An arginine on one strand of the target meets two side chains of the starting nanobody at once, pairing its charge with an aspartate while a phenylalanine rests against it. The target is the bacterial UPF0102 protein C814_00649, and the site spans this strand, a neighbouring helix and a largely hydrophobic patch. All effects on binding described here, like the structures behind them, are computed by a structure prediction model and have not been measured in a laboratory.

Target sequence: MATTRQRGALGEAFACARLLEDGYRILERNWRSGKSEIDLIAQKGNVIAFIEVKTRAQDGWCTPSQALARSQQRRIILAAVAYLRGKGIYNTGMFQPRFDLFEVVTACAGSPEVVRYRHLTSAYDTEGFDVFI

Starting nanobody (VHH, 122 residues): EVQLVESGGGVVQPGGSLRLSCAASGFTSSIQATDWYRQAAGIERELIASIFYDGFTAYVDSVKGRFTISRDNSENTMYLQMNSLRAEDTGLYYCASRPWDEPFFDDDDDYWGQGTLVTVSS

Predicted complex (target, then binder):
């Protein structure tokens, strides 16, 4: 069976191809801030999307997409702030940060064949966190 | 001064192959990624392939499996190998490089080549 890291890499590569097709350019892959990691950071126009990629195998049922845990949302939002500050564009009004989920479903565990995917734009925001972005 | 020079374009029959080159000079900092764009007559240019500093590559579906982007660091040259060419591949091909430290500028801030023409016709 493919490892968790191998499954993540397959989903990330698929997501990158779809993002290119949709007119994004990929700014960062697996960008780290402390112990937090952002899977993809991509840009289209003035939007900067912070994208978490979720990959799972089809298990004979279509399962609904699951929301990202609140604690992980917080970690990603804080990492996004660090990224924007490091680039000198935090809270400048020049760009619109966005937090997305990209869901990838493969035919079976370890298979590179994708049977479904969904790019959920604006999947969460900073509401309810002590973070201004 | 940073320069990118494309070469290798030409006229080829459908099903044929061409190899485009993008020779880079004058860079003083690391290149995060190099992209290939294609522009058909009367259409906005489209990003078709990217190669990142770590060797990761991404392609749009219309070229995946037919085109291969690669890099020769010893000559500061990026390549686009184009196989199984089709009439719809006709257009100007540009390379563009993104410096490591400037990911938030529009694509006009990238370094661009002048383009090389590819014509696929019988």
């Amino acid at each position: 069976m493919a490892t968790t890291r191998q499954r993540g890499a397959l989903g990330e590569a698929f997501a990158c191809a779809r993002l290119l097709e949709d007119g994004y350019r990929i700014l960062e892959r697996n960008w780290r801030s402390g112990k937090s990691e952002i899977d993809l950071i991509a840009q289209k126009g003035n939007v900067i999307a912070f994208i978490e990629v979720k990959t799972r195998a089809q298990d004979g049922w279509c399962t609904p997409s699951q929301a990202l845990a609140r604690s992980q949302q917080r970690r990603i939002i804080l990492a996004a702030v660090a990224y924007l500050r490091g680039k000198g564009i935090y809270n400048t009004g020049m760009f619109q940060p966005r937090f997305d989920l990209f869901e990838v479903v493969t035919a079976c565990a370890g298979s590179p064949e994708v049977v479904r995917y969904r790019h959920l734009t604006s999947a969460y925001d900073t509401e309810g966190f002590d973070v201004f972005i | 001064e940073v320069q990118l020079v494309e070469s290798g374009g030409g006229v080829v029959q459908p099903g044929g192959s061409l190899r485009l080159s993008c020779a880079a000079s004058g860079f003083t900092s690391s290149i995060q990624a190099t992209d290939w764009y294609r522009q058909a007559a009367g259409i906005e240019r489209e990003l078709i392939a990217s190669i990142f500093y770590d060797g990761f590559t991404a392609y749009v579906d219309s070229v995946k499996g037919r085109f291969t982007i690669s890099r020769d660091n010893s000559e500061n040259t990026m390549y686009l190998q184009m196989n199984s060419l089709r009439a719809e591949d006709t257009g100007l091909y540009y390379c563009a490089s993104r410096p490591w430290d400037e990911p938030f500028f529009d694509d006009d801030d990238d370094y661009w080549g002048q383009g090389t023409l590819v014509t696929v016709s019988s």

Numbering runs sequentially along each chain and follows no antibody scheme. In the starting design, Asp54 and Phe56 of the binder's CDR2 meet that arginine, Arg29. Framework residues Leu47, Val60 and Asp61 face Arg18, Leu20 and Glu21 on the target helix. In CDR3, Arg98 hydrogen bonds to the backbone of the target strand, Asp110 forms a salt bridge with target Arg25, and Phe104 lies in the hydrophobic patch. Each round compares one mutation with the reference, the best design up to that point.

In round 1, glutamine in place of Asp54 in CDR2 comes out far behind in the prediction. The aspartate forms a salt bridge with target Arg29, whereas the variant cannot be placed on the target with confidence. Glutamine can still hydrogen bond, but it is longer and neutral, which suggests that this position needs a negative charge on a short side chain.

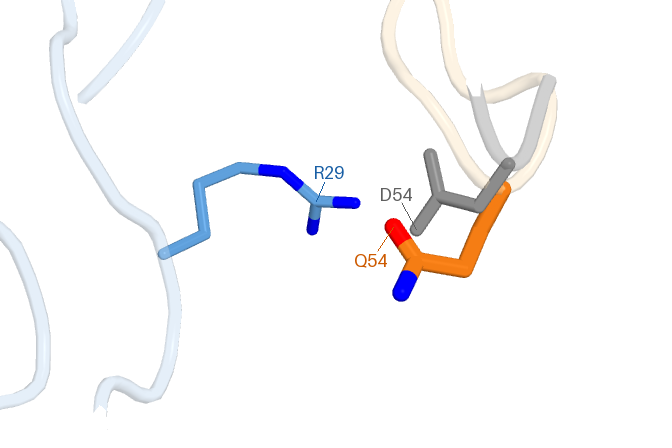
Glutamine in place of binder Asp54, laid onto the earlier design's pose beside Arg29, with the old side chain gray, the new one orange and the target blue. Each close-up shows one of several predicted models, with close polar atoms joined by dashes; some don't hold up in repeat predictions, and the text doesn't count them.

Round 2 puts tyrosine in place of Phe52 in CDR2, and predicted affinity decreases sharply. The phenylalanine rests against target Ile26, and with tyrosine the model finds no reliable binding arrangement. The two differ only by a hydroxyl, so the tip of the ring probably lacks either the room or a partner for a polar group.

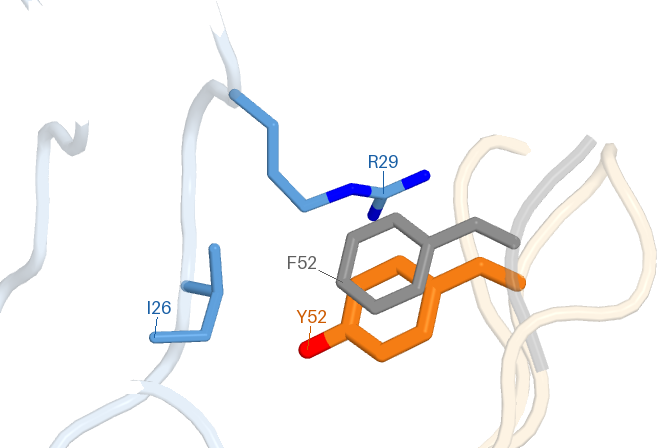
Tyrosine in place of binder Phe52, with target Ile26 and Arg29.

With glycine in place of Asp101 in CDR3, round 3 comes out ahead in the prediction and supplies the new reference. Neither residue holds a steady contact with the target, but binder Arg98 gains a hydrogen bond to the backbone of target Leu27. The benefit may be indirect, with glycine's flexible backbone letting the loop settle against the strand.

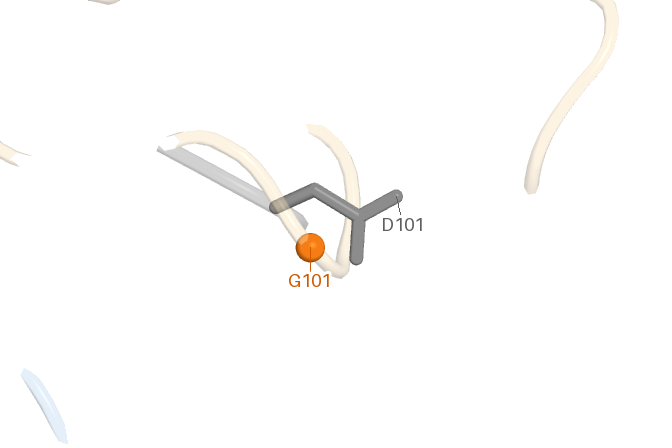
Glycine in place of binder Asp101, with no target residue near enough to draw.

Lysine in place of Arg98 in CDR3 makes the round 4 variant far less likely to bind, by the model. Although it lies near the like charge of target Arg25, the arginine hydrogen bonds to the backbone of Ile26 and Leu27 and leans on Leu27. The lysine variant yields no dependable complex. Charge is conserved, so the likely loss is arginine's flat guanidinium group, which can donate hydrogen bonds across a wider span.

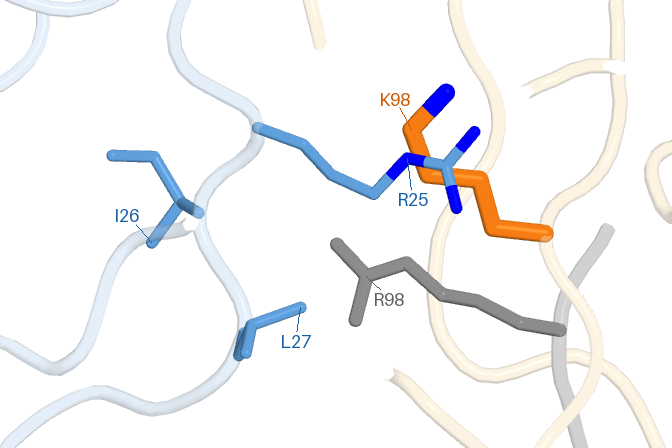
Lysine in place of binder Arg98, with target Arg25, Ile26 and Leu27.

In round 5, serine in place of Asp106 in CDR3 increases predicted affinity, and the mutation is carried forward with Gly101. The aspartate only grazes target Phe95, and the serine lies just within reach of Arg25 and Gln43. A small neutral residue may be easier to accommodate beside the hydrophobic patch, but such faint contacts do not explain the gain.

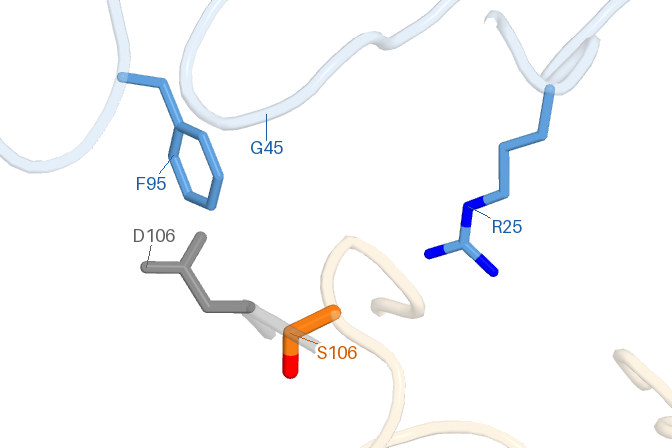
Serine in place of binder Asp106, with target Arg25, Gly45 and Phe95.

Round 6 puts histidine in place of Gln32 in CDR1, and the variant is more likely to bind, by the model, so it becomes the reference. Glutamine hydrogen bonds to target Glu28 and the backbone of Leu27, while histidine only brushes both. Meanwhile binder Arg98 comes to lie against target Arg25. That adjustment may outweigh the lost hydrogen bonds, although the contacts at position 32 do not themselves account for the result.

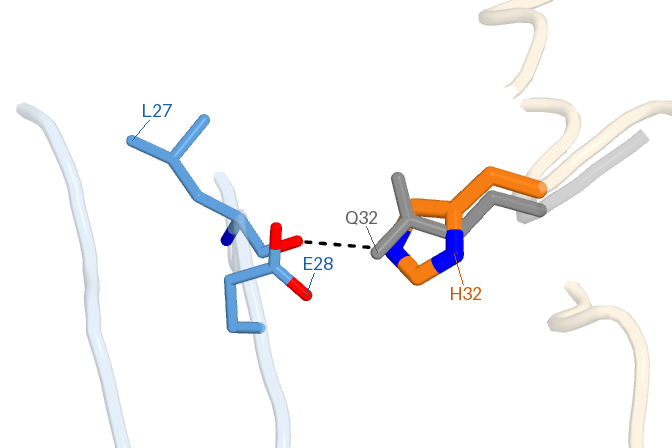
Histidine in place of binder Gln32, with target Leu27 and Glu28.

With threonine in place of Phe56 in CDR2, predicted affinity decreases steeply in round 7. The ring bridges Ala13 and Cys16 on the target helix and Arg29 on the strand, and without it the model is unsure where the nanobody sits. Threonine is probably too short and too polar to cover this surface.

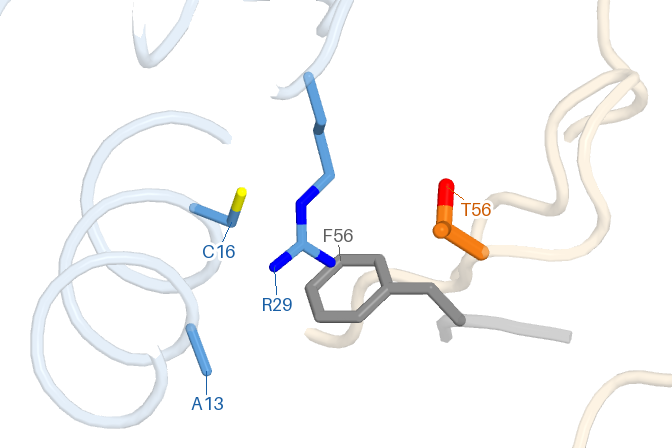
Threonine in place of binder Phe56, with target Ala13, Cys16 and Arg29.

Serine in place of Phe105 in CDR3 comes out about level in the round 8 prediction and is not kept. In the current reference it is Phe105 that fills the hydrophobic patch, contacting target Leu27, Ile48, Tyr83, Lys87, Ile89 and Phe95, with a backbone hydrogen bond to Gln43. Serine retains only a light touch on Phe95. However, binder Phe104 gives up its backbone bond to Arg25, takes up contact with Ile48 and Ile89, and bonds backbone to backbone with Lys87, while binder Arg98 stops resting on Arg25. The neighbouring ring appears to compensate for the missing one.

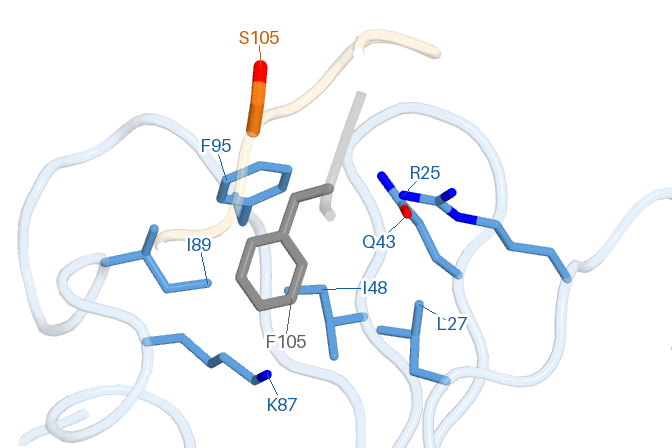
Serine in place of binder Phe105, with target residues including Leu27, Ile48, Lys87, Ile89 and Phe95.

In round 9, glutamine in place of Asp35 in CDR1 leaves the nanobody much less likely to bind, by the model. The aspartate makes only marginal contact with target Arg25, yet the variant has no well-defined position on the target. Direct contacts explain little here. One possibility is that the negative charge eases the close approach of target Arg25 and binder Arg98.

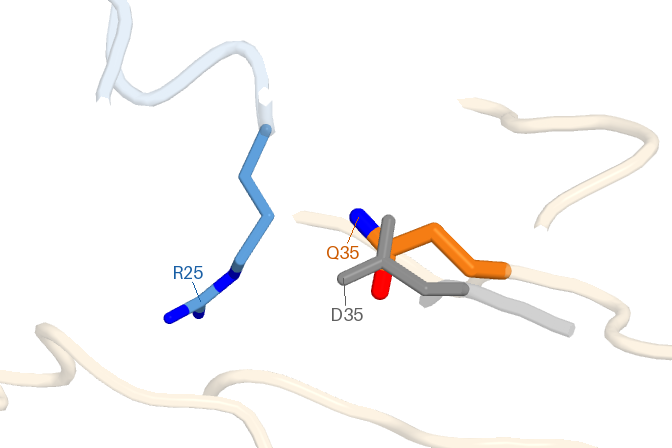
Glutamine in place of binder Asp35, with target Arg25.

Round 10 puts tyrosine in place of Asp35, and the variant comes out behind in the prediction. The tyrosine lies against target Arg25 and hydrogen bonds to the backbone of Ile26. Binder Arg98 loses those same contacts and shifts to Leu27, touching it and bonding to its backbone, and forms a salt bridge with Glu28. Both replacements at position 35 remove the negative charge, and tyrosine's new contacts may repay part of that cost.

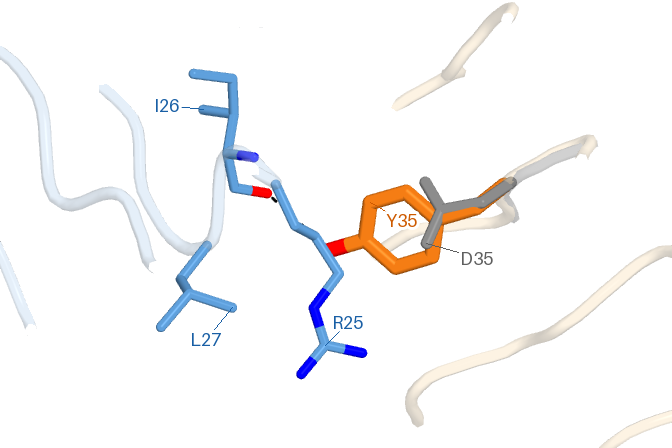
Tyrosine in place of binder Asp35, with target Arg25, Ile26 and Leu27.

With lysine in place of Phe104 in CDR3, predicted affinity is essentially unchanged in round 11, and the reference stands. The ring's contacts with target Leu27 and Lys87 disappear, but the backbone hydrogen bond to Arg25 survives. With Phe105 available to fill the patch, the side chain at position 104 seems to matter little.

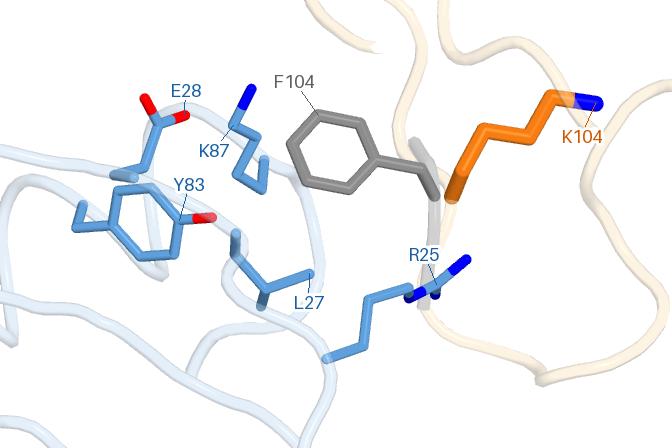
Lysine in place of binder Phe104, with target Arg25, Leu27, Glu28, Tyr83 and Lys87.

Tyrosine in place of Ser50 in CDR2 falls far behind in the round 12 prediction. Serine scarcely reaches target Leu20, whereas tyrosine presses against both Leu20 and Ile26. Target Leu27 also gains contact with binder Phe52 and loses it with Phe104. The large ring plausibly crowds an already close fit and displaces its neighbours, so added contact need not be an advantage.

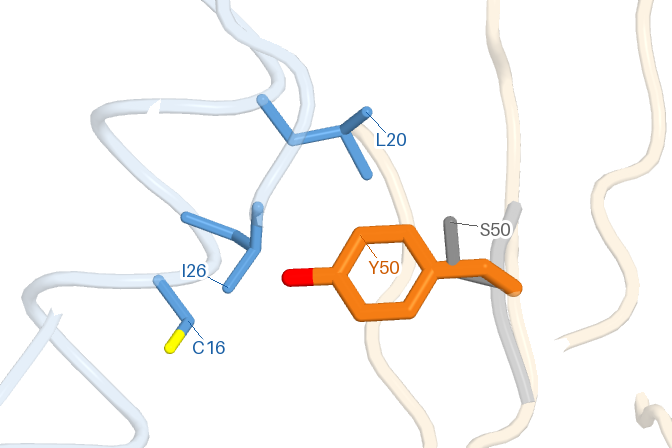
Tyrosine in place of binder Ser50, with target Cys16, Leu20 and Ile26.

In round 13, methionine in place of Tyr59 in CDR2 is about as likely to bind as the reference, by the model, and is not adopted. Both side chains only skim target Ala17 and Leu20. Elsewhere, binder Phe105 gains packing against Gln43 and binder Leu47 loses it against Leu20. Position 59 appears to be peripheral to the interface.

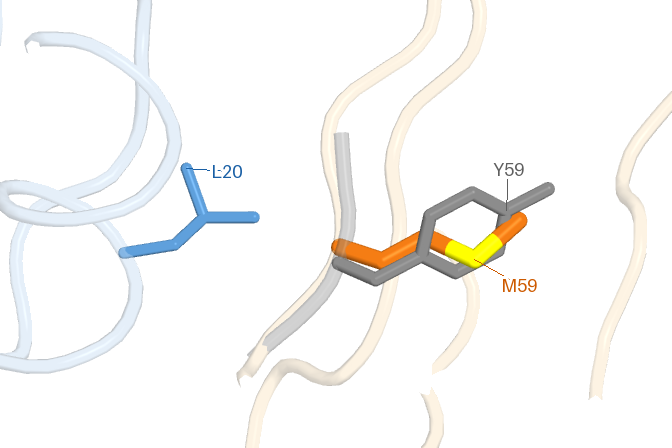
Methionine in place of binder Tyr59, with target Leu20.

Round 14 puts tryptophan in place of Glu102 in CDR3, and predicted affinity holds roughly steady, leaving the reference as it is. Either residue makes only glancing contact with target Lys87. That so large a change in size and charge has so little effect suggests a side chain that mostly faces solvent.

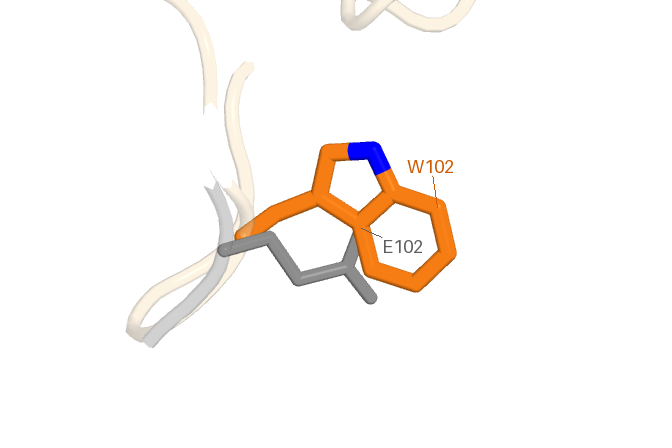
Tryptophan in place of binder Glu102, with no target residue near enough to draw.

With asparagine in place of Phe105, round 15 comes out about even in the prediction, and the phenylalanine stays. Asparagine gives up the ring's broad coverage of the patch and only brushes target Arg25 and Phe95. Binder Phe104 again moves in, this time against Gln43, Ile89 and Phe95. Its backbone bond to Arg25 is lost, as is the packing of binder Arg98 there. As with serine, the adjacent phenylalanine seems to stand in.

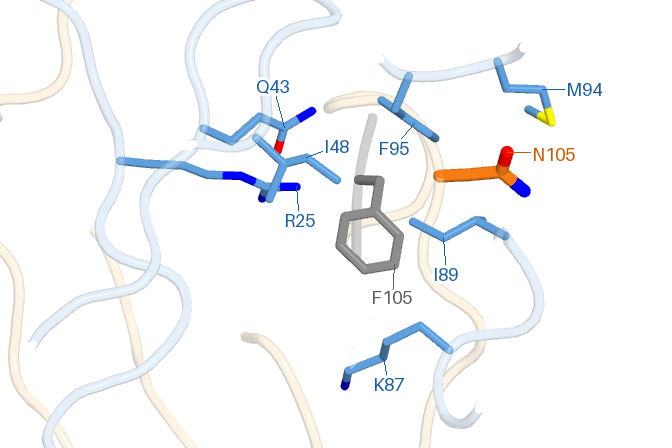
Asparagine in place of binder Phe105, with target residues including Arg25, Gln43, Ile89 and Phe95.

Lysine in place of Arg98 returns in round 16, now alongside His32 and Ser106, and predicted affinity again decreases greatly. Here the arginine rests on target Arg25 and hydrogen bonds to the backbone of Ile26, while lysine bonds only to the backbone of Leu27. Arg25 also loses its contact with binder Leu47 and its hydrogen bond with the Phe104 backbone. Both lysine rounds suggest that the guanidinium group organizes this part of the interface in a way that charge alone cannot.

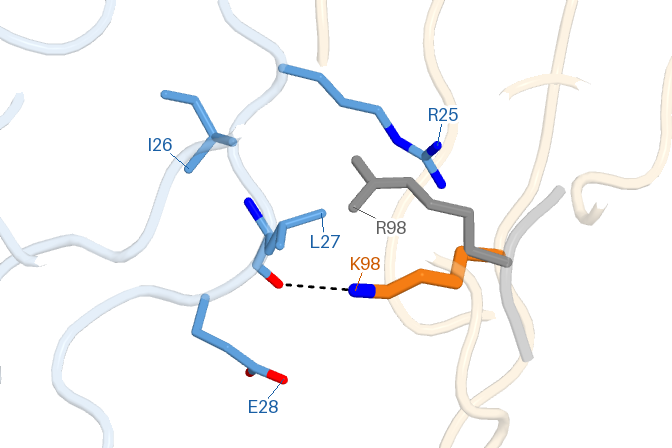
Lysine in place of binder Arg98, with target Arg25, Ile26, Leu27 and Glu28.

In round 17, tyrosine in place of Phe105 leaves predicted affinity about the same and is not carried forward. Tyrosine still lies against target Ile89 and Phe95, but lacks the phenylalanine's other contacts in the patch and its backbone bond to Gln43. Together with serine and asparagine, it marks this position as tolerant, at least while Phe104 is present.

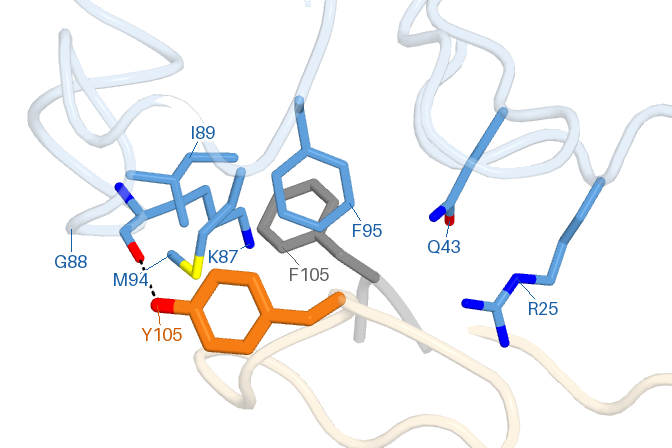
Tyrosine in place of binder Phe105, with target residues including Gln43, Lys87, Ile89 and Phe95.

Round 18 puts isoleucine in place of Phe52, and the variant is less likely to bind, by the model. The ring sits against target Ile26 and Arg29, both of which isoleucine hardly reaches. Binder Tyr53 gains a hydrogen bond to Glu28, but binder Phe56 and Asp61 lose their packing against Ala13 and Glu21, respectively. Since tyrosine also falls behind here, the position seems to need both the reach of a ring and a nonpolar tip.

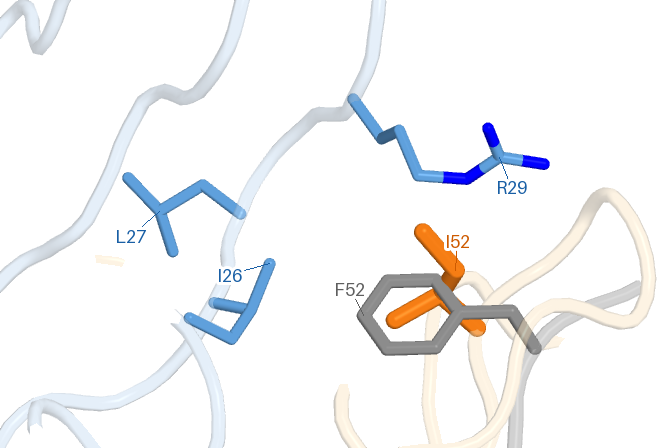
Isoleucine in place of binder Phe52, with target Ile26, Leu27 and Arg29.

The best design of the series is the reference set in round 6, with histidine in place of Gln32, glycine in place of Asp101 and serine in place of Asp106. It comes out far ahead of the starting design in the prediction, and its interface is modelled with confidence.

Final sequence: EVQLVESGGGVVQPGGSLRLSCAASGFTSSIHATDWYRQAAGIERELIASIFYDGFTAYVDSVKGRFTISRDNSENTMYLQMNSLRAEDTGLYYCASRPWGEPFFSDDDDYWGQGTLVTVSS

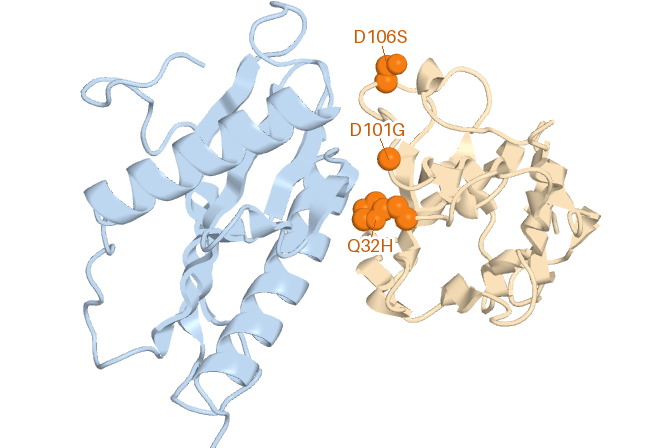
The whole final complex, with the target pale blue, the binder pale orange and the side chains that differ from the start as orange spheres.

Against this target, the predictions favor a binder that surrounds Arg29 with a short acidic side chain at position 54 and phenylalanines at 52 and 56, whose rings also cover target Ile26, Ala13 and Cys16. Near target Arg25 they favor arginine at 98, bonded to the strand backbone, and aspartate at 35. Binder Asp110 and Asp61 add salt bridges to Arg25 and Arg18, and Leu47, Ala58 and Val60 cover target Leu20, although no round tests these positions. The hydrophobic patch appears satisfied by a phenylalanine at either 104 or 105, and removing both is untested. Among positions with little direct contact, the model prefers histidine at 32, glycine at 101 and serine at 106, and is indifferent to the mutations tried at 59 and 102. The changes to avoid, by the model, are neutralizing Asp54 or Asp35, exchanging Arg98 for lysine, shrinking either Phe52 or Phe56, adding a hydroxyl to Phe52, and putting a bulky ring at position 50.